Client: My target is the alpha-D-glucose 1-phosphate phosphatase YihX from Halomonadaceae. The site is a patch of helices, strands and loops bearing both charged and nonpolar side chains.

The target sequence is: MVQQEILLFDVGGVLADWDGITPLVNLTQGRLSREEARRFWLEFTPLAPFETGKASATGFLEAAVEALSLDMTPEAFGQHFAGWVSGLYPGTLEMLERIDPRFYRAILSNNNPLHWVVIQRTGLEAYFDALFLSHEIGYRKPDPRAWQHVLKALSCNAGQITFLDDNPECVDAARALGMHAHLVKGREALEACLEKEGYLLS

My 74-residue starting minibinder is: MYEEMIPMTLEEFRAKFDAVKKEYPDLDDEQAAEQLKNILFKASRPNHSNDPEERARKREAAKEFFKLYSIVLS

Computed backbone of the complex, before any changes:
Amino acid sequence: MVQQEILLFDVGGVLADWDGITPLVNLTQGRLSREEARRFWLEFTPLAPFETGKASATGFLEAAVEALSLDMTPEAFGQHFAGWVSGLYPGTLEMLERIDPRFYRAILSNNNPLHWVVIQRTGLEAYFDALFLSHEIGYRKPDPRAWQHVLKALSCNAGQITFLDDNPECVDAARALGMHAHLVKGREALEACLEKEGYLLS
Amino acid sequence: MYEEMIPMTLEEFRAKFDAVKKEYPDLDDEQAAEQLKNILFKASRPNHSNDPEERARKREAAKEFFKLYSIVLS
């Protein structure tokens, strides 16, 4: 049972520079607008099984190439797709080192095997006490079961969690479960939030 | 286990890496390193310790693992 206050971090848009909209627009050479690219991801039904570990990367890539009418192999699309994660925002690991060691630190991230391998190479996971990835736990945000999984795994109460995410829907969902939550985007906003709330060593 | 990793020498890491490649001969070097990491780290998460020093010690061990990981893949 974890008894301390728990800092629960999103990855994309909070710790890592990650974009699936502009790269898709560019890959289709402008055939899709930004709004059409956003709508594609919202409506692309193979995404949820892939992000929750219920479908293979191969099946997902094949379905995407077909649905987008791309003139490339699923393997080539997979290489582009993996590259949509640029890496950690500069200064992220240095900032994480400044978190007061009394606080428990964990990740809760909507993810997949193709993007997670890119994040793994950065060594990010070594800075955390727990890791909750949608494709490993079987639930993705904003499904309340993603956060309920965290509570069960850590044997903790919602009131112990401070959740940090760049998605307003996810922040609202965490608050509805009784958690503390902050809307933050990028390393500078995250660092300012952590400092204001007293989580960083001086 | 993280405690068993500290300190892991480069020679110990390469031996474990080679064992993974022998058991899984179809994996390339990066895939084999990922398999080794998953084997070692899965046994250690979540960390249920309420001792901040123990948690910090385990995070330091993990950082050392990723340094060795980086050397093998460079």
């Amino acid at each position: 049972m974890v008894q301390q206050e728990i800092l629960l971090f999103d990855v994309g848009g909070v710790l890592a520079d990650w974009d699936g909209i502009t790269p898709l627009v560019n890959l289709t050479q402008g055939r899709l607008s930004r709004e059409e690219a956003r709508r594609f991801w919202l409506e692309f039904t193979p995404l949820a099984p892939f992000e929750t570990g219920k479908a293979s990367a191969t099946g997902f890539l094949e379905a995407a190439v077909e649905a987008l009418s791309l003139d490339m192999t699923p393997e080539a699309f997979g290489q582009h797709f993996a590259g949509w994660v640029s890496g950690l925002y500069p200064g992220t690991l240095e900032m994480l080192e400044r978190i007061d060691p009394r606080f428990y630190r964990a990740i809760l991230s909507n993810n997949n095997p193709l993007h997670w391998v890119v994040i793994q190479r950065t060594g990010l996971e070594a800075y955390f006490d727990a890791l909750f990835l949608s494709h490993e736990i079987g639930y993705r945000k904003p499904d309340p079961r993603a956060w309920q999984h965290v509570l069960k795994a850590l044997s903790c109460n919602a009131g112990q969690i401070t959740f940090l995410d760049d998605n307003p829907e996810c922040v609202d969902a965490a608050r509805a479960l009784g958690m503390h939550a902050h809307l933050v985007k990028g390393r500078e906003a995250l660092e300012a939030c952590l400092e204001k709330e007293g989580y960083l060593l001086s | 286990m993280y405690e068993e990793m500290i300190p892991m020498t480069l020679e110990e890491f390469r031996a474990k890496f080679d064992a993974v490649k022998k058991e899984y001969p179809d994996l390339d070097d990066e895939q084999a390193a990922e398999q080794l990491k998953n084997i070692l780290f899965k046994a250690s998460r979540p960390n249920h310790s309420n001792d901040p020093e123990e948690r910090a010690r385990k995070r330091e061990a993990a950082k050392e693992f990723f340094k060795l990981y980086s050397i093998v893949l460079s």

Consultant: Every structure and outcome here is a computed prediction, with no laboratory measurement behind it. Each step modifies the best design so far and is judged against it.

Client: The first step is p.Glu30Trp/p.Arg55Leu. Binder Glu30 forms a salt bridge with target Arg121. Binder Arg55 pairs with target Asp129, rests against Tyr104, and hydrogen-bonds to Gln4 and the backbone of Pro101 and Arg102. What happens?

Consultant: Predicted affinity decreases sharply, so the starting design stays. The variant cannot be placed reliably on the target. Losing two salt bridges and several hydrogen bonds is a plausible cause, but neither substitution can be blamed alone.

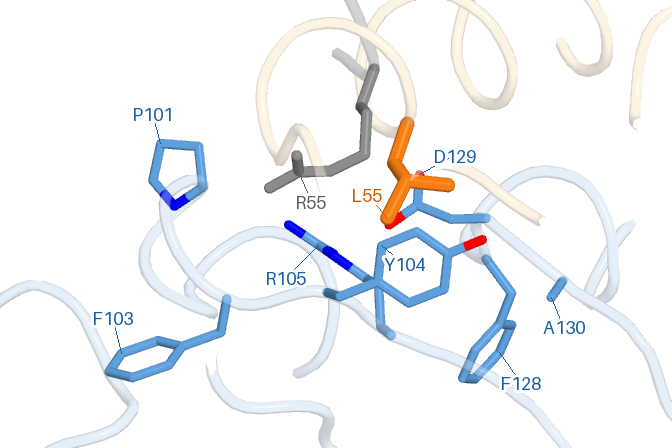
The p.Arg55Leu substitution is overlaid on the earlier pose near target Tyr104 and Asp129, with the old side chain gray, the new orange and target residues blue. Only one of the repeated predictions is pictured each time, with dashes for its possible hydrogen bonds; the text counts only contacts that most of the models share.

Client: What about p.Pro7Arg/p.Pro46Val? Binder Pro7, in helix 1, has no lasting target contact, while loop residue Pro46 lies against target Ala130 and Leu154.

Consultant: The pair is predicted to strengthen binding and is carried forward. Arg7 has no lasting contact either, and Val46 sits against target Ala130 and Phe132. Binder Arg45 gains a backbone-to-backbone hydrogen bond with target Leu131 and a salt bridge with Glu136, though binder Phe41 and Asn50 lose some packing. Removing proline's ring may let the loop settle along the target strand, but the two effects are not separated.

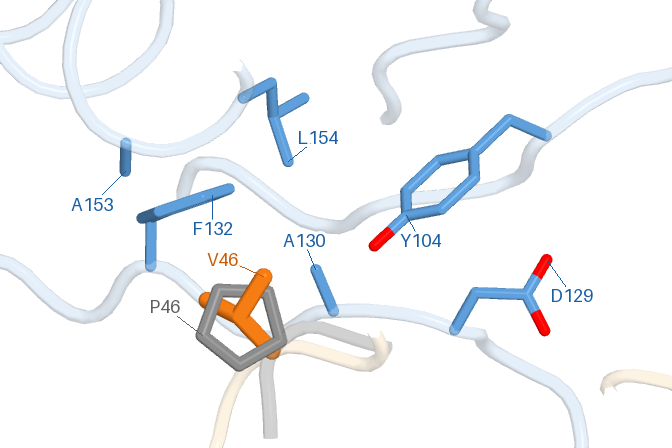
The p.Pro46Val substitution is shown with target Ala130, Phe132 and Leu154.

Client: And p.Glu30Asp? This helix 3 glutamate now touches target Val117 as well as pairing with Arg121.

Consultant: It outperforms the best design so far in silico and is kept. Aspartate preserves both contacts, and binder Lys37 adds packing against target Glu125. The shorter side chain may give up less freedom to form the same salt bridge.

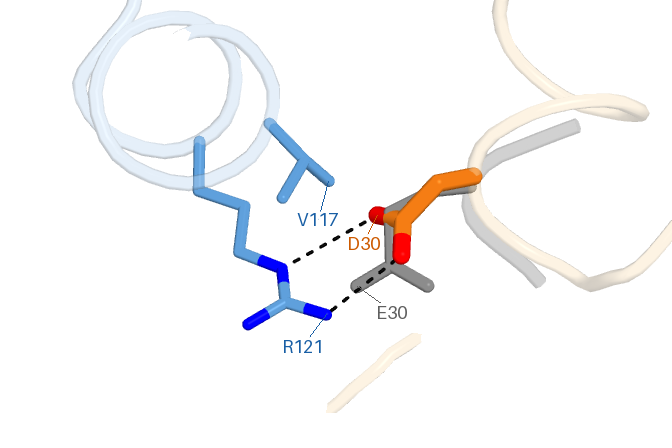
The p.Glu30Asp substitution appears beside target Val117 and Arg121.

Client: How does p.Lys37Tyr/p.Arg59Pro fare? Binder Lys37, in helix 3, pairs with target Glu125. Binder Arg59, in helix 4, pairs with target Asp129 and lies against Arg105, Tyr127 and Phe128.

Consultant: It is predicted to be strongly deleterious and is dropped. Both salt bridges vanish, leaving Tyr37 against target Glu125 and Pro59 against only Tyr127. Proline may also strain the helix, although each substitution's share is unknown.

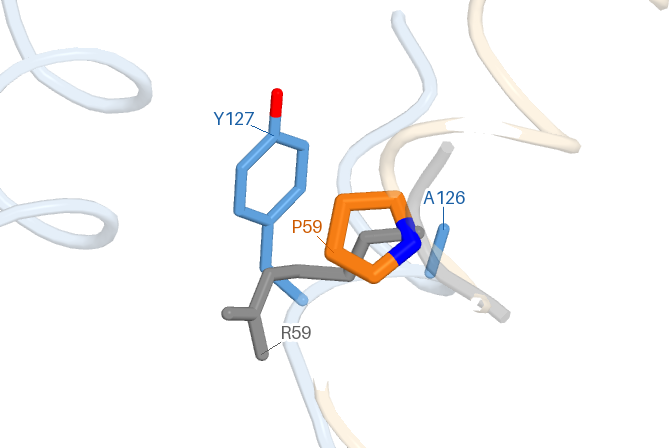
The p.Arg59Pro substitution is shown near target Ala126 and Tyr127, with the old binder overlaid on the new pose.

Client: What of p.Glu34Asp/p.Arg59Lys? Besides that same arginine, it changes helix 3's Glu34, which hydrogen-bonds to target Gln120 and sits near the like-charged Glu125.

Consultant: This is predicted to be neutral and is not adopted. Lys59 keeps the arginine's contacts, suggesting that another long, positive side chain can serve. Asp34 loses its hydrogen bond, while binder Asp30 and Tyr69 gain bonds to target Gln120, perhaps compensating.

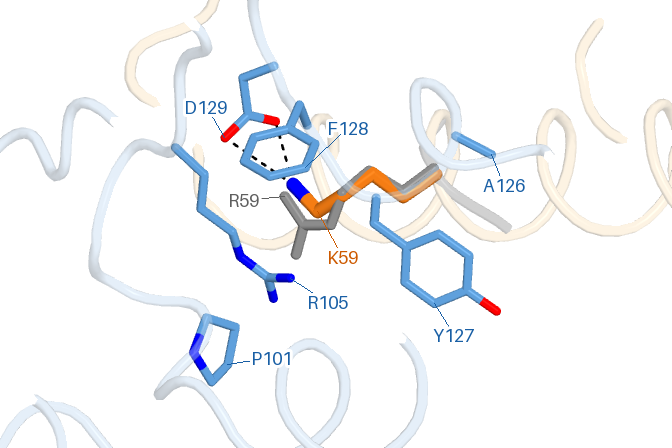
The p.Arg59Lys substitution is drawn with target Arg105, Tyr127, Phe128 and Asp129.

Client: And p.Tyr69Arg, where the helix 4 tyrosine only grazes target Arg121?

Consultant: Predicted affinity increases, making this the best design so far. Arg69 merely brushes target Gln120 and Arg121, so its own contacts do not explain the gain. Among other small changes, binder Arg55 gains a hydrogen bond to target Gln4.

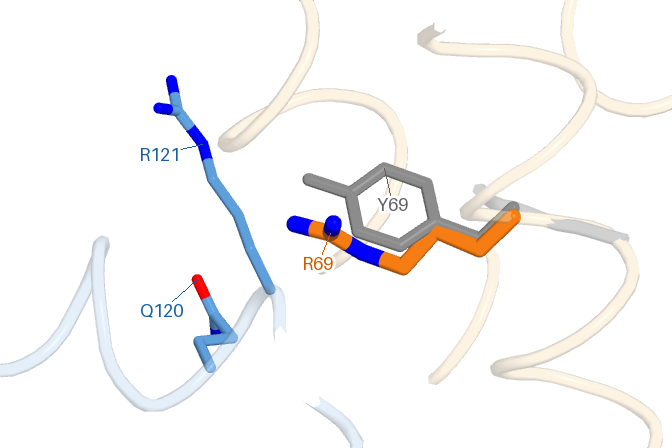
The p.Tyr69Arg substitution appears with target Gln120 and Arg121.

Client: What does p.Glu34Gln do? That glutamate still bonds to target Gln120, close to Glu125.

Consultant: It is predicted to weaken binding greatly and is discarded. The binder adopts a different pose, with Gln34 against target Ala130 and Phe132 and bonded to the Leu131 backbone. Since aspartate is tolerated in the paired step, negative charge may matter here, though the contacts do not show why.

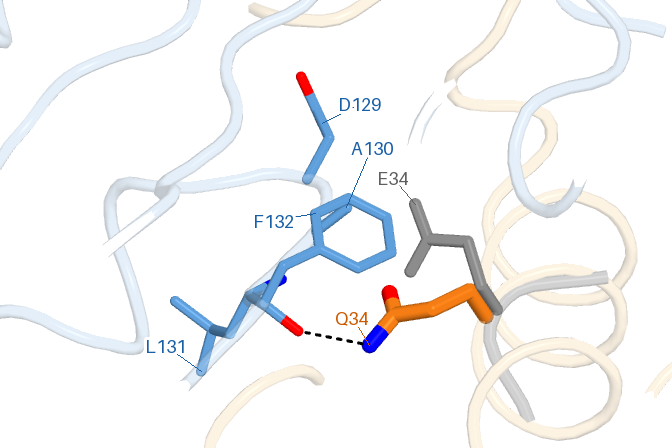
The p.Glu34Gln substitution is shown near target Ala130, Leu131 and Phe132, with the old binder overlaid on the new pose.

Client: How about p.Ile71Glu/p.Ser74Gln? Both lie at the binder's C-terminal end without persistent target contact.

Consultant: Predicted affinity is essentially unchanged, and neither is kept. The new residues also stay off the interface, which is probably why.

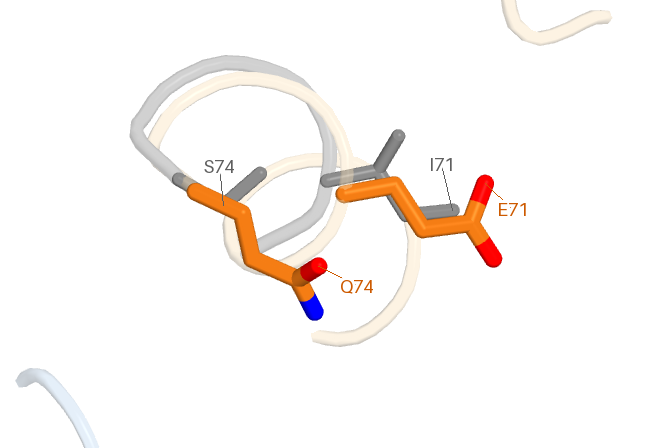
The p.Ile71Glu/p.Ser74Gln substitutions are shown, with no target residue near enough to draw.

Client: And p.Ala62Val, at a helix 4 alanine touching target Ala126?

Consultant: The predicted effect is neutral, so alanine stays. Valine touches the same residue while binder Phe66 loses contact with it, so the added bulk may just trade one contact for another.

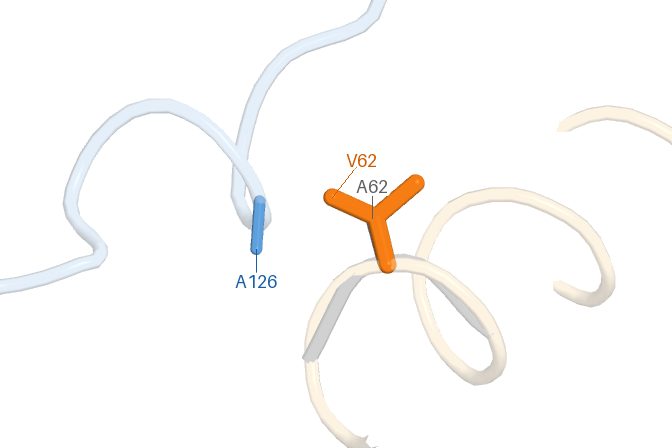
The p.Ala62Val substitution is drawn beside target Ala126.

Client: What about p.His48Leu? This loop histidine only skims target Ala153.

Consultant: It performs about equally in silico and is left out. Leucine reaches target Leu154, and binder Asn50 gains hydrogen bonds near the target's N-terminus, but binder Asn47 loses packing against target Asp129. These changes may balance out.

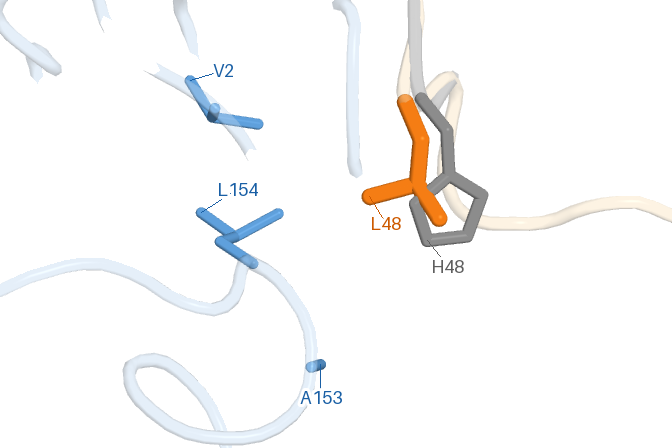
The p.His48Leu substitution appears with target Val2, Ala153 and Leu154.

Client: And p.Val46Ile, where valine rests on target Ala130 and Phe132?

Consultant: Predicted binding holds level, so valine remains. Isoleucine meets the same two residues, and its extra carbon apparently adds little.

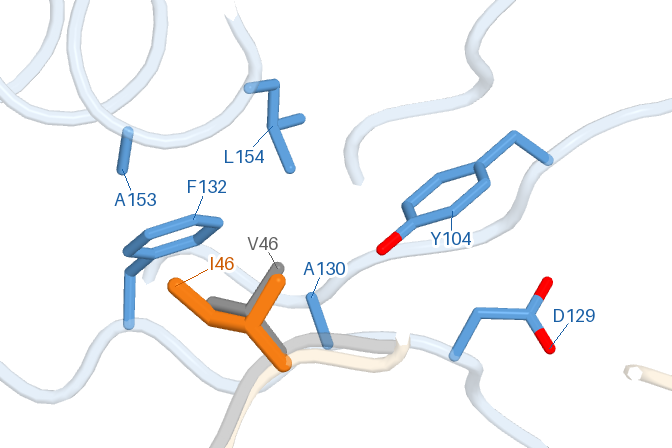
The p.Val46Ile substitution is shown with target Ala130 and Phe132.

Client: What follows from p.Asn47Phe? This loop asparagine leans on target Asp129, and its backbone hydrogen-bonds to Tyr104 and the Asp129 backbone.

Consultant: It is predicted to be neutral and is not retained. The packing goes but both hydrogen bonds survive, suggesting that this position works mainly through its backbone.

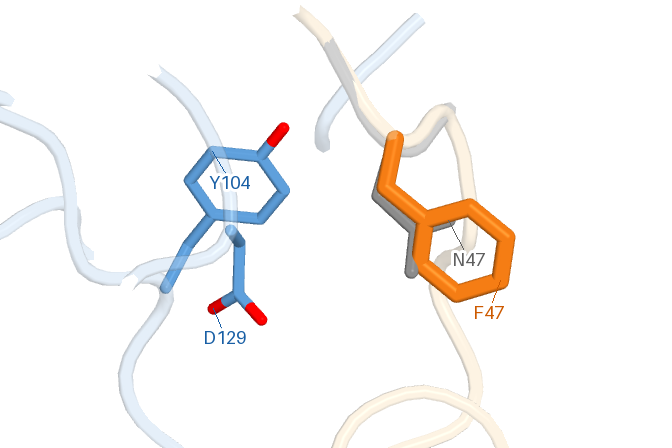
The p.Asn47Phe substitution is drawn with target Tyr104 and Asp129.

Client: How does p.Phe66Asp do? The ring, on helix 4, covers target Gly123, Glu125 and Ala126.

Consultant: The variant underperforms heavily in silico, so phenylalanine stays. Aspartate hardly reaches target Gly123 and Ala126. It probably sacrifices broad nonpolar packing while bringing a negative charge toward target Glu125.

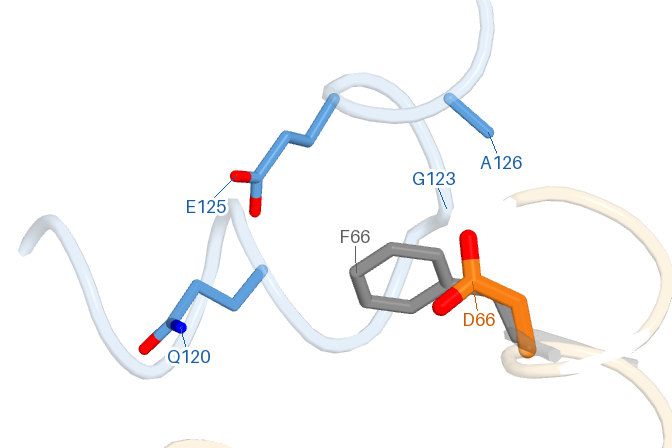
The p.Phe66Asp substitution appears with target Gly123, Glu125 and Ala126.

Client: And p.Arg69Pro, given that arginine's light touch on target Gln120 and Arg121?

Consultant: It is predicted to diminish binding greatly and is rejected. Proline makes no lasting contact and the pose shifts. Binder Asp30 loses target Val117 and Arg121, and binder Glu34 loses its bond to target Gln120. Lacking a backbone amide hydrogen, proline likely disturbs helix 4, with effects beyond its own position.

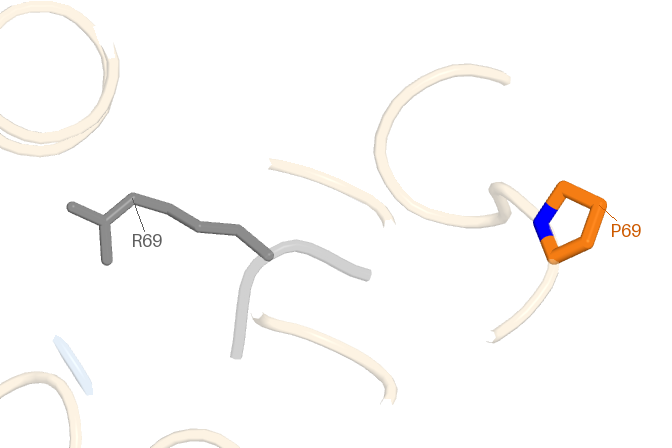
The p.Arg69Pro substitution is shown with the old binder overlaid on the new pose and no target residue near enough to draw.

Client: What about p.Arg45Lys? This loop arginine pairs with target Glu125 and Glu136, and meets Leu131 through packing and a backbone hydrogen bond.

Consultant: Predicted affinity stays about the same, and arginine is retained. Lysine keeps everything except the bridge to target Glu125, which therefore seems dispensable.

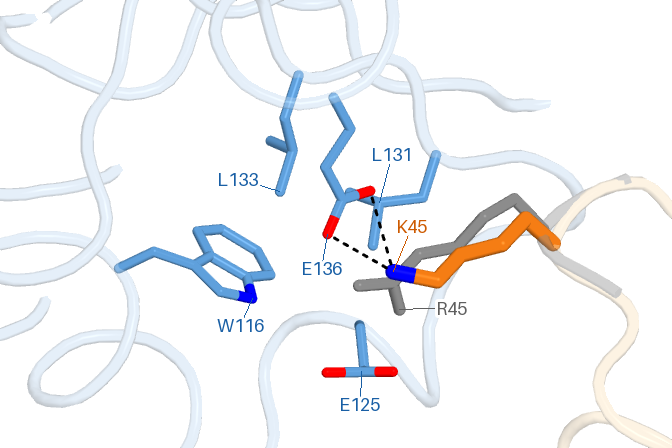
The p.Arg45Lys substitution is drawn with target Glu125, Leu131 and Glu136.

Client: And p.Arg69Glu, replacing the arginine that brushes target Gln120 and Arg121?

Consultant: That is predicted to weaken binding and is set aside. Glutamate brushes the same residues, while binder Arg55 loses its bond to target Gln4. Local charge offers no explanation, since an acid should suit a nearby arginine.

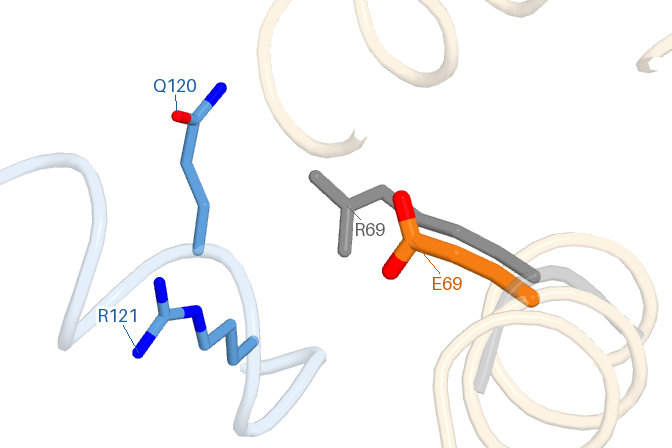
The p.Arg69Glu substitution appears near target Gln120 and Arg121.

Client: What does p.Arg59Ile do? The arginine still pairs with target Asp129 and lies along Arg105, Tyr127 and Phe128.

Consultant: It underperforms in silico and is not kept. Isoleucine touches only target Tyr127, probably lacking the reach for the other packing as well as the charge for the salt bridge.

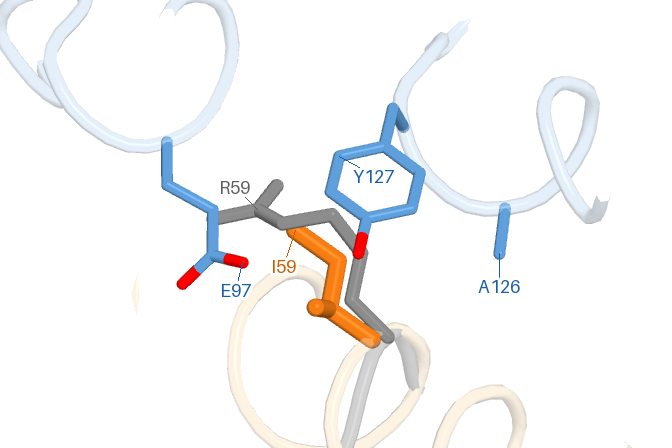
The p.Arg59Ile substitution is shown near target Glu97, Ala126 and Tyr127, with the old binder overlaid on the new pose.

Client: Which design ranks highest overall?

Consultant: The one carrying p.Pro7Arg/p.Glu30Asp/p.Pro46Val/p.Tyr69Arg. It far outperforms the start in silico, with a confidently predicted interface.

Its sequence is: MYEEMIRMTLEEFRAKFDAVKKEYPDLDDDQAAEQLKNILFKASRVNHSNDPEERARKREAAKEFFKLRSIVLS

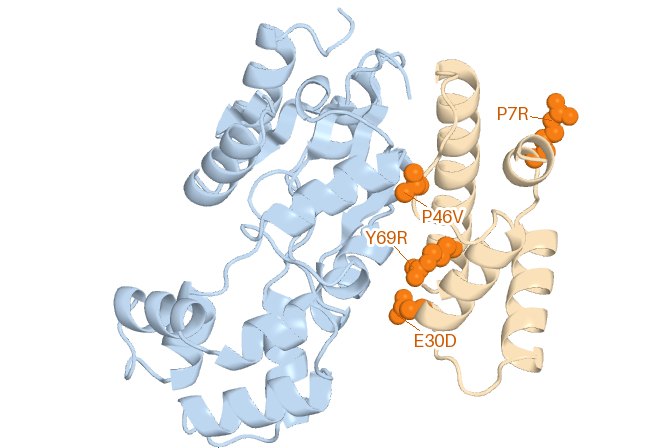
The whole final complex is shown with the target pale blue, the binder pale orange and side chains differing from the start as orange spheres.

Client: So what does this target want from a binder?

Consultant: On helix 4, the predictions favor long, positive side chains around target Asp129: arginine or lysine at 59, and probably arginine at 55, which is never varied alone. They also favor Phe66 over an acid against target Gly123, Glu125 and Ala126, and arginine at 69 for unclear reasons.

On helix 3, they favor aspartate at 30 facing target Arg121, an acid at 34, and probably lysine at 37 facing target Glu125. In the loop, they favor a positive residue at 45 for target Glu136, valine or isoleucine at 46 against target Ala130 and Phe132, and backbone hydrogen bonds from 45 and 47.

They disfavor proline within helix 4, glutamine at 34, and trading salt-bridging residues for nonpolar ones. Larger or greasier side chains at binder positions 47, 48 and 62 bring no predicted gain.